# Nanobody edits against a UPF0033 domain-containing protein

The target, a UPF0033 domain-containing protein from Alteromonadales (possibly a single domain of it): MVFIDLTAFRCPVPLVQVKLALKKLPADETLEVALLDNGSRRDVPAFLEKQGYGVECTQDDNTCLKLLISHVSHTL

The starting binder, a 119-residue nanobody: EVKLVESGGGLVQPGGSLRLSCAASGFTIGMGKTGWYRQTPGKQRDLVADIYFTGSTNYGDSVKGRFTISRDNTKNTVYLQMNSLKPEDTAVYYCARPRIIKREGYEYWGQGTQVTVSS

Predicted structure:
Amino acid sequence: MVFIDLTAFRCPVPLVQVKLALKKLPADETLEVALLDNGSRRDVPAFLEKQGYGVECTQDDNTCLKLLISHVSHTL
Amino acid sequence: EVKLVESGGGLVQPGGSLRLSCAASGFTIGMGKTGWYRQTPGKQRDLVADIYFTGSTNYGDSVKGRFTISRDNTKNTVYLQMNSLKPEDTAVYYCARPRIIKREGYEYWGQGTQVTVSS
Repeated sequence: MVFIDLTAFRCPVPLVQVKLALKKLPADETLEVALLDNGSRRDVPAFLEKQGYGVECTQDDNTCLKLLISHVSHTL
Repeated sequence: EVKLVESGGGLVQPGGSLRLSCAASGFTIGMGKTGWYRQTPGKQRDLVADIYFTGSTNYGDSVKGRFTISRDNTKNTVYLQMNSLKPEDTAVYYCARPRIIKREGYEYWGQGTQVTVSS
């Protein structure tokens, strides 16, 4: 598992960092990100959905949004 | 423990409607992706519809405009409203949570509910 804390950054930096991390993420690994900025809390999940990543929200409160992200298995 | 329980299947005439329910426990549907899949004998399970934790929805081509996926986060339940049903919609309908590749991210399926569209 790879974890990235992006809570110190504002849009568009968190989205750019998530994109870069996903390009390097092995197909069998997971990425966890923490987001705070309201723009990023909206835009990062929208990007992930559009691209078809597996996403689970593990925390959603006023301290952060945490997302667990994986490449989707083709064997559903 | 993650559990998905489908209900609402049955026999209906062509042009009729059914509403399927999927009650989830052991995970929060509002924090993940949950979907409906269907299978006829001898075929692969096909995506019918899914709903993302953001509320965004996706539909299989054969059901667009006829089926609507929705959820109720207070009941931890996902629904499939099926309108204008056709004989080719006859299948076992499964509620599922897609696999996440990590130790705790398992793929989960319900037991399925039969939908039969016949005169």

The site spans a target helix bearing Pro45 and Glu49, strands including Thr30, Gly54–Asp60 and Leu67–Ser70, a loop at Asp28, and the Ser73–Leu76 tail. Numbering is sequential along each chain, with no antibody scheme. All structures and binding changes are computed predictions, not laboratory measurements. Each design applies its edits to the running best binder.

## Tyrosine in place of Thr54, proline in place of Arg97

Thr54 lies in CDR2 and Arg97 in CDR3. Their partners are unknown, because the starting nanobody cannot be placed reliably on the target. The call for this pair is that predicted binding is down. The variant's placement is also uncertain, so contacts offer no explanation.

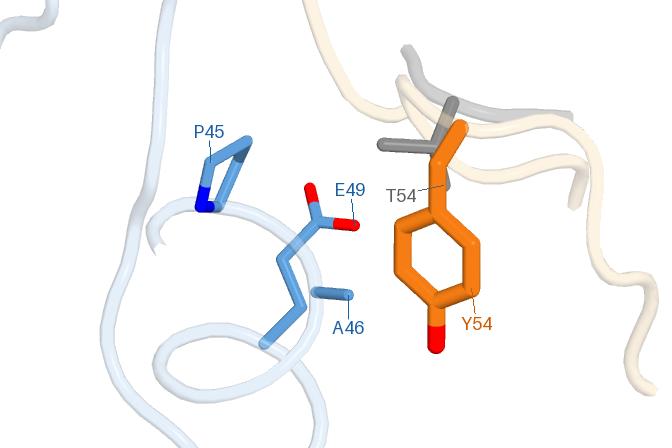
Tyrosine in place of Thr54 near target Pro45 and Glu49, with the old side chain gray, the new one orange and target residues blue. In every panel, a dashed line is a polar contact in that particular model; the discussion ignores those that don't recur across predictions.

## Leucine in place of Met31, isoleucine in place of Phe53

Met31 in CDR1 and Phe53 in CDR2 likewise have no assignable partners. Under this variant, interaction with the target is expected to be disfavoured. Both positions stay hydrophobic, and no dependable binding mode emerges.

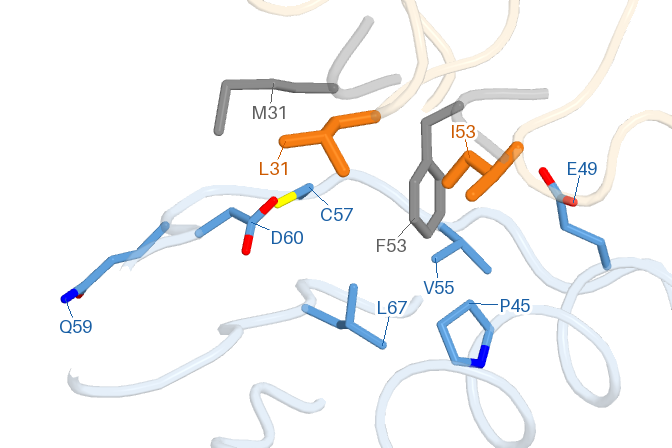
Leucine in place of Met31 and isoleucine in place of Phe53, near target Pro45, Cys57 and Leu67.

## Tryptophan in place of Gly32, arginine in place of Tyr52

Contacts are also undefined for Gly32 in CDR1 and Tyr52 in CDR2. Modelling suggests that these edits loosen binding. They add bulk and positive charge without settling the complex, and the starting design remains the running best.

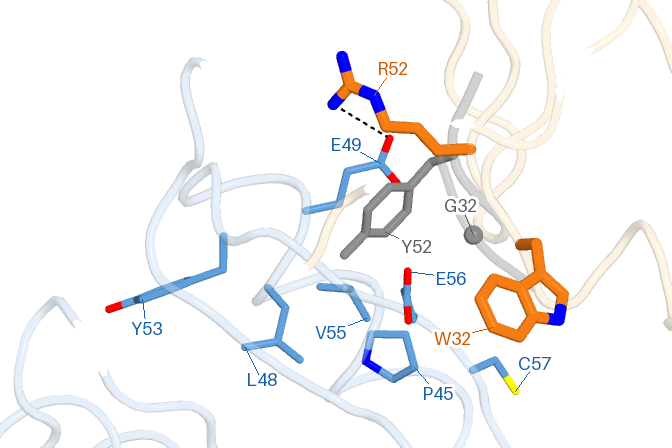
Tryptophan in place of Gly32 and arginine in place of Tyr52, near target Glu49, Val55 and Glu56.

## Arginine in place of Met31, valine in place of Ile100

Neither Met31 nor CDR3's Ile100 has a known partner. The computed verdict is a large gain, and both edits are carried forward.

The complex is now well defined. Binder Arg31 packs against target Cys57, pairs with it backbone to backbone, and hydrogen-bonds to the backbone of target Thr58. Binder Val100 rests on target Gly54 while its backbone bonds to target Ser70. A long polar side chain and a smaller hydrophobic one may together help the loops seat on the strands, but neither edit is isolated.

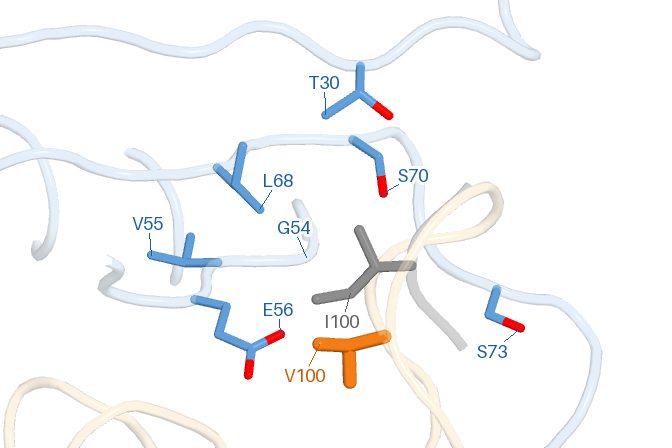
Valine in place of Ile100, near target Gly54, Leu68 and Ser70.

## Lysine in place of Thr54, asparagine in place of Arg99

Binder Thr54 touches target Pro45 and Glu49, hydrogen-bonding to the latter through both side chain and backbone. In CDR3, Arg99's backbone bonds to target Ser73. This variant's predicted affinity is decreased relative to the running best.

Lys54 keeps only target Pro45, and Asn99 has no lasting partner. New contacts from binder Tyr52 and Phe53 apparently fail to compensate. A short hydroxyl side chain may suit target Glu49 better than a long, charged one.

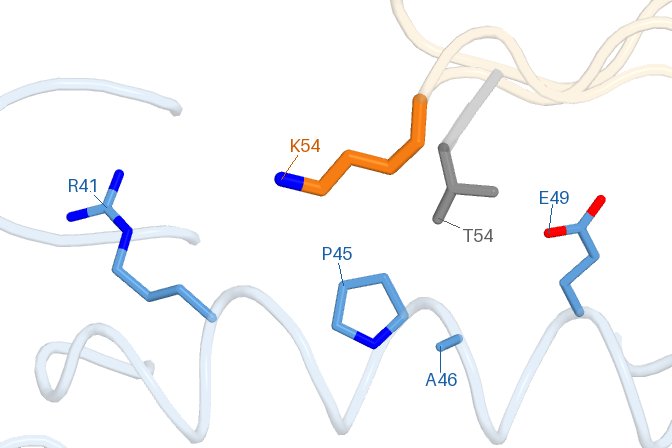
Lysine in place of Thr54, near target Pro45 and Glu49.

## Tryptophan in place of Tyr52, glutamine in place of Lys102

Binder Tyr52 lies against target Glu49, and the backbone of CDR3's Lys102 bonds to target Ser70. The substitutions sharply reduce predicted affinity. The nanobody loses its defined position. Tryptophan may crowd the helix, though no contacts confirm this.

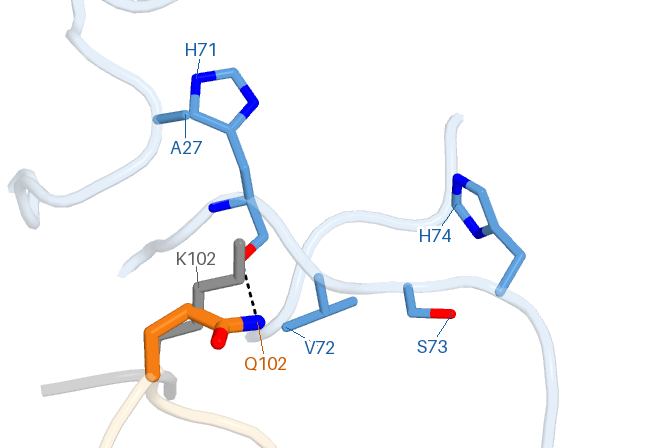
Glutamine in place of Lys102, near target His71, Ser73 and His74.

## Aspartate in place of Tyr52, arginine in place of Lys102

These edits alter the same partners of target Glu49 and Ser70. The call is that predicted binding is far down. No reliable arrangement remains. Repulsion between aspartate and target Glu49 is plausible, but arginine's share is unknown.

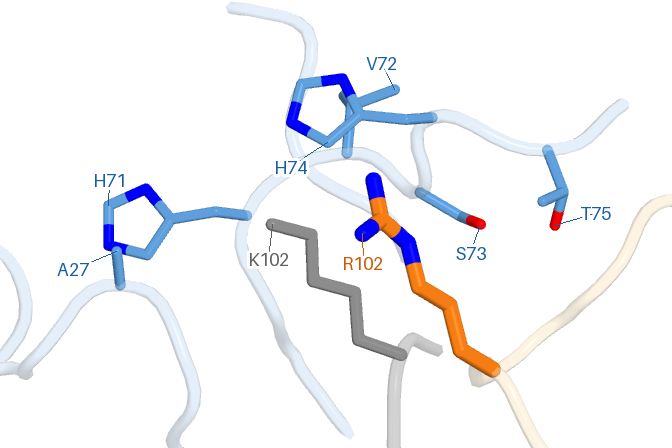
Arginine in place of Lys102, overlaid on the earlier design's pose near target His71 and His74.

## Lysine in place of Arg31, histidine in place of Phe53

Binder Arg31 engages target Cys57 and Thr58. Binder Phe53 touches target Pro45, Cys57 and Leu67, and its backbone bonds to Glu49 on the helix. Under this variant, interaction is expected to be strongly disfavoured. The complex becomes uncertain, perhaps because polar histidine suits that hydrophobic patch poorly.

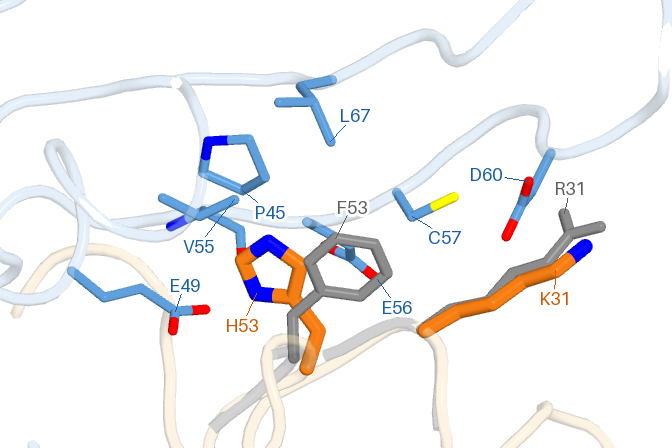
Lysine in place of Arg31 and histidine in place of Phe53, overlaid on the earlier design's pose near target Pro45, Cys57 and Leu67.

## Lysine in place of Tyr52, phenylalanine in place of Arg103

Binder Tyr52 touches target Glu49, while CDR3's Arg103 forms a salt bridge and a hydrogen bond with target Asp28. The modelled complex suggests essentially unchanged binding, and the running best stands.

Lys52 and Phe103 pack against the same partners, although the polar bonds disappear and binder Val100 leaves target Gly54. The salt bridge may be dispensable, unless lysine offsets its loss.

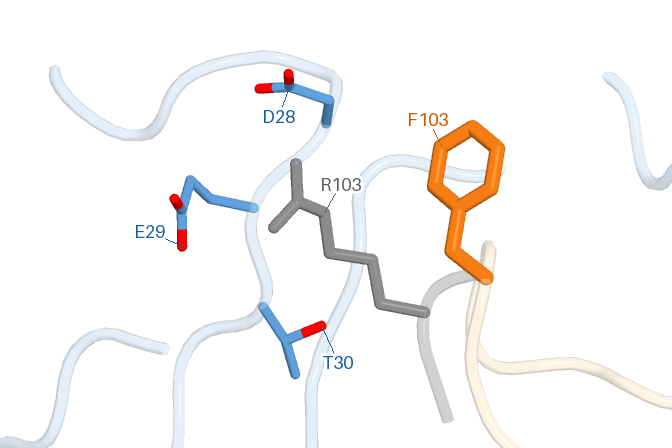
Phenylalanine in place of Arg103, near target Asp28 and Thr30.

## Lysine in place of Arg31, isoleucine in place of Phe53

Binder Arg31 and Phe53 both meet the target around Cys57. The computed verdict is about neutral, and neither edit is kept.

Lys31 preserves the backbone pairing with target Cys57 but not the bond to Thr58. Ile53 keeps its backbone bond and packs against target Val55 and Glu56. Binder Glu104 gains target Met1 and Thr30, while binder Thr54 loses its packing against Glu49. Lysine is tolerated here, which points toward histidine in the earlier pairing's loss.

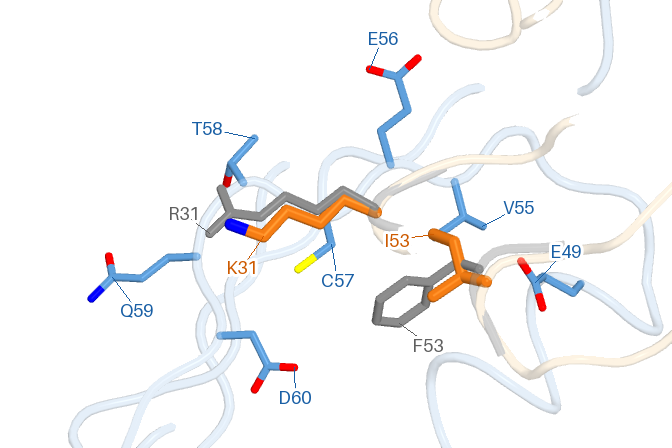
Lysine in place of Arg31 and isoleucine in place of Phe53, near target Val55, Cys57 and Thr58.

## Glycine in place of Ile101, proline in place of Lys102

In CDR3, Ile101 covers target Val55, Glu56, Leu68 and Ile69, and binder Lys102 bonds to target Ser70. The variant's predicted affinity roughly matches the running best, which is retained.

Both new residues only graze the target. The nanobody shifts, however, and its Val100 takes over target Leu68 and Ile69, which may compensate.

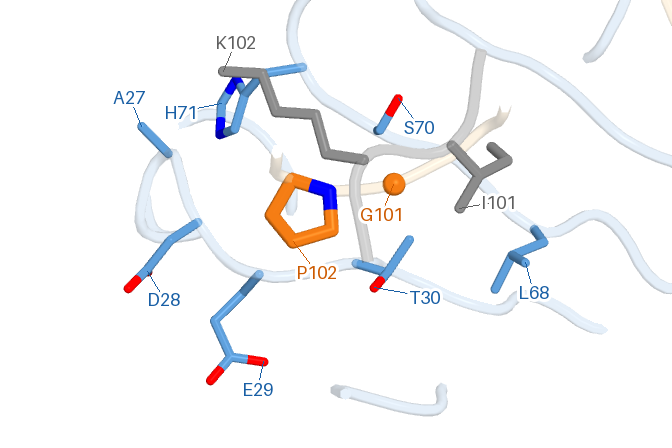
Glycine in place of Ile101 and proline in place of Lys102, near target Asp28, Leu68 and Ser70.

## Asparagine in place of Tyr52, leucine in place of Val100

Binder Tyr52 meets target Glu49, and binder Val100 meets target Gly54 and Ser70. The substitutions greatly reduce predicted affinity.

Asn52 scarcely reaches Glu49, and Leu100 spreads over target Gly54–Glu56 without the Ser70 bond. Binder Lys33 gains a salt bridge to Glu49, but binder Phe53 and Thr54 lose their backbone bonds to it. A loosened hold of CDR2 on the helix is a likely cause.

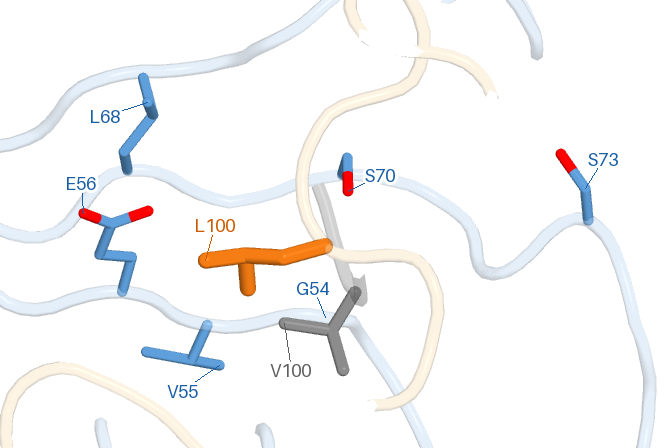
Leucine in place of Val100, near target Gly54, Val55 and Glu56.

## Tyrosine in place of Arg31, methionine in place of Glu107

Binder Arg31 bonds to target Cys57 and Thr58, whereas CDR3's Glu107 only brushes target Thr75 and Leu76. The call is that predicted binding is steeply down. With no trustworthy placement, the effects of the added ring and the lost charges cannot be separated.

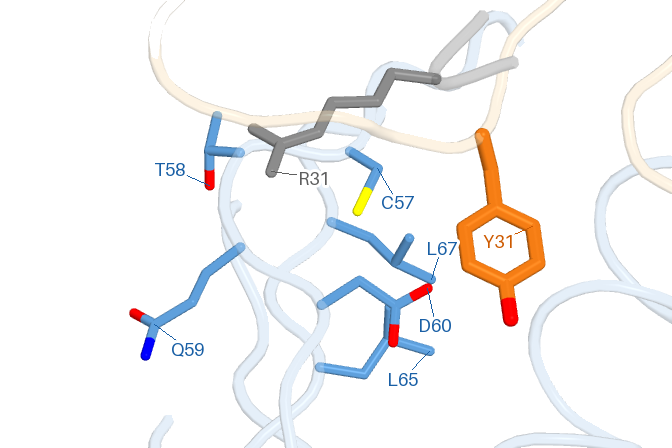
Tyrosine in place of Arg31, near target Cys57, Thr58 and Asp60.

## Proline in place of Lys102, aspartate in place of Glu107

Binder Lys102 bonds through its backbone to target Ser70, and binder Glu107 skims the tail. Under this variant, interaction is expected to be favoured, and both edits join the running best.

Pro102 packs against target Asp28 and Ser70, Asp107 against target Leu76, and binder Val100 gains target Leu68. Proline may stiffen CDR3 while the shorter acid lets the tail settle closer.

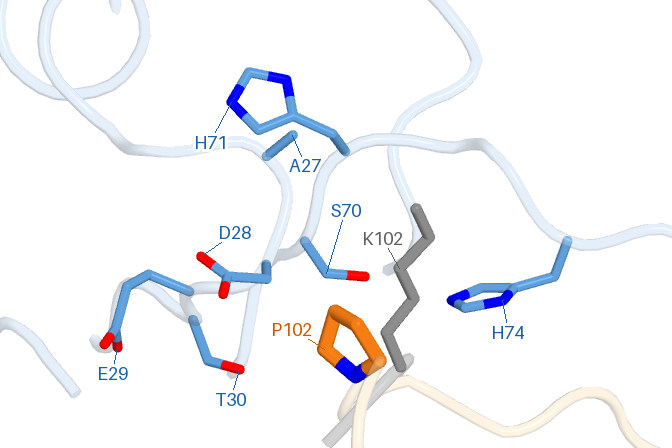
Proline in place of Lys102, near target Asp28, Thr30 and Ser70.

## Threonine in place of Tyr52, leucine in place of Phe53

Binder Tyr52 touches target Glu49 without a hydrogen bond, and binder Phe53 covers target Pro45, Cys57 and Leu67. The modelled complex suggests that these edits tighten binding, and both are carried forward.

Thr52 hydrogen-bonds to Glu49. Leu53 keeps the backbone bond there and packs against target Val55 and Cys57. Binder Arg99 gains a salt bridge to target Glu56, although CDR3 sheds some packing at target Asp28 and Ser70. An added hydroxyl bond beside a well-fitted aliphatic side chain plausibly explains the gain.

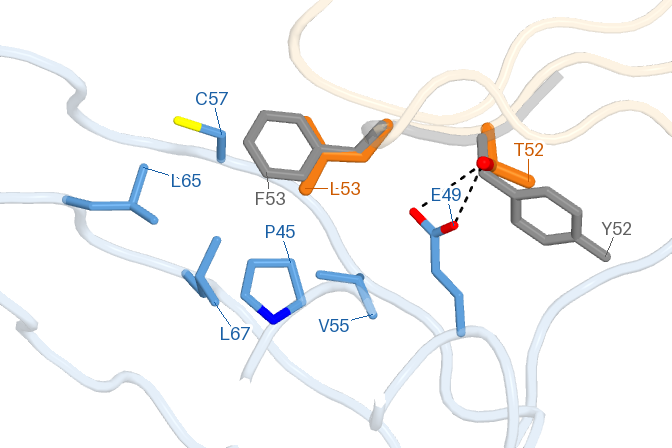
Threonine in place of Tyr52 and leucine in place of Phe53, near target Glu49, Val55 and Cys57.

## Arginine in place of Gly32, leucine in place of Pro98

Binder Gly32 lightly touches target Val55 and Glu56, and CDR3's Pro98 rests against target His74 and Leu76. The computed verdict is a large loss.

Arg32 reaches Glu56, but the nanobody shifts and Leu98 makes little contact with the tail. Binder Arg99 loses its salt bridge, and binder Lys33 its bond to target Ser73. Either added bulk or the loss of proline's rigidity could be responsible.

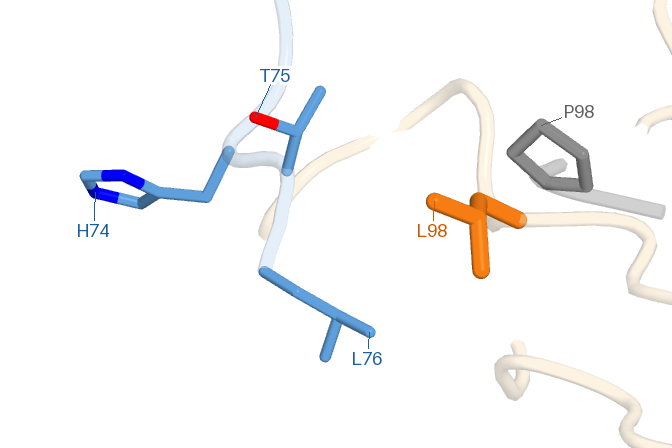
Leucine in place of Pro98, near target His74, Thr75 and Leu76.

## Threonine in place of Ala96, methionine in place of Pro102

Ala96, at the base of CDR3, grazes target Leu76, and binder Pro102 now lies against target Asp28 and Thr30. The variant's predicted affinity is lower than that of the running best.

Thr96 has no persistent partner, and Met102 keeps only Asp28. Binder Ile101 gains target Leu68, but binder Pro98 and Asp107 release target Leu76, suggesting that a reshaped CDR3 holds the tail less well.

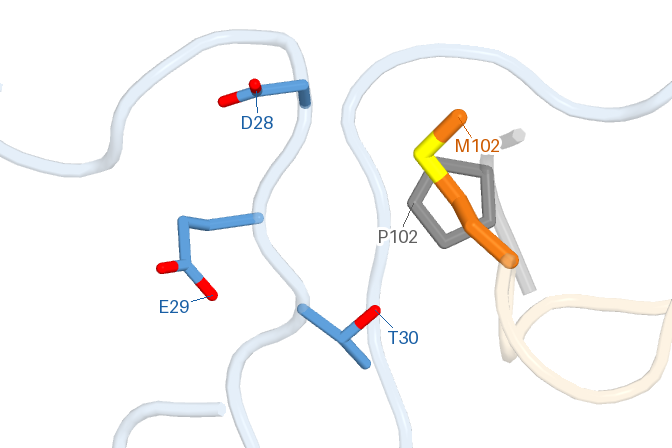
Methionine in place of Pro102, near target Asp28 and Thr30.

## Tyrosine in place of Thr54, methionine in place of Asp107

Binder Thr54 engages target Pro45 and Glu49, and binder Asp107 touches target Leu76. The substitutions markedly reduce predicted affinity.

Tyr54 retains the packing and backbone bond but lacks the side-chain bond to Glu49. Met107 hardly meets the tail, and binder Lys33 and Pro98 lose their contacts there. Weakening at both helix and tail probably accounts for the large drop.

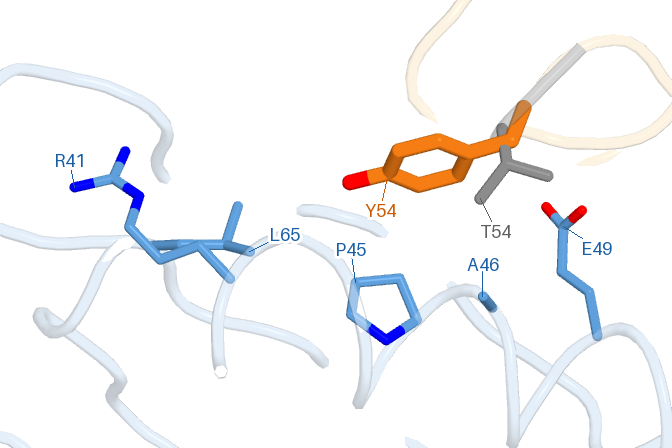
Tyrosine in place of Thr54, near target Pro45, Ala46 and Glu49.

## Lysine in place of Gly32, tyrosine in place of Asp107

Binder Gly32 sits lightly beside target Val55 and Glu56, and binder Asp107 against target Leu76. The call is that predicted binding is far down. The complex is no longer well defined. Crowding at either position is possible but unconfirmed.

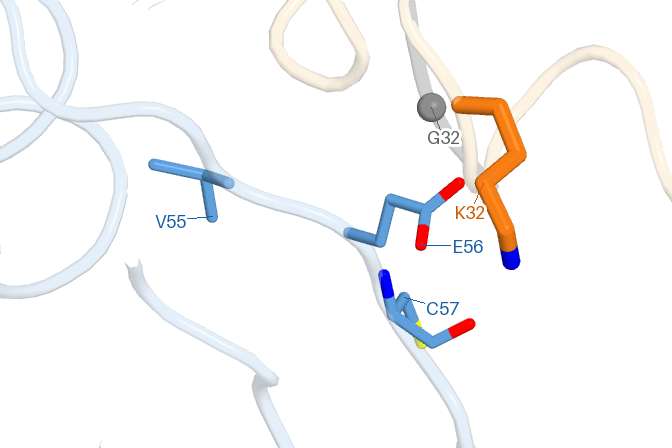
Lysine in place of Gly32, overlaid on the earlier design's pose near target Val55, Glu56 and Cys57.

## The resulting design and the target's preferences

The overall best design carries Arg31, Thr52, Leu53, Val100, Pro102 and Asp107. Its interface is confidently modelled, and its predicted binding is far better than at the start.

Its sequence: EVKLVESGGGLVQPGGSLRLSCAASGFTIGRGKTGWYRQTPGKQRDLVADITLTGSTNYGDSVKGRFTISRDNTKNTVYLQMNSLKPEDTAVYYCARPRVIPREGYDYWGQGTQVTVSS

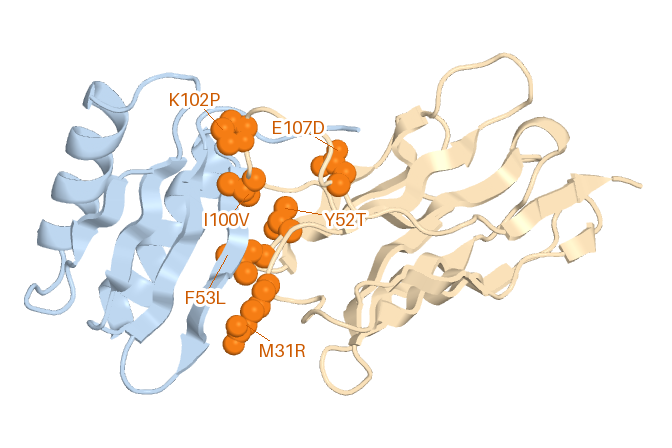
The whole final complex, with the target pale blue, the binder pale orange and side chains that differ from the start as orange spheres.

Because the edits come in pairs, preferences at single positions are inferences. At the helix, the predictions favour small hydroxyl side chains at binder positions 52 and 54 that hydrogen-bond to target Glu49, supported by the CDR2 backbone. Between them, they favour a hydrophobic residue such as leucine facing target Val55 and Cys57.

Along the strands, they favour a long basic residue at binder position 31, its backbone paired with target Cys57, together with compact Val100 and a salt bridge from binder Arg99 to target Glu56. Proline suits binder position 102, beside target Asp28 and Thr30. At the tail, binder Pro98, Asp107 and framework Tyr37 and Trp109 surround target Leu76, while binder Lys33 bonds to target Ser73.

The predictions disfavour designs with bulky replacements for binder Gly32 or Thr54, tryptophan, aspartate or asparagine at 52, histidine at 53, or methionine or tyrosine at 107. Above all, they favour keeping the hold on target Glu49 and Leu76 intact.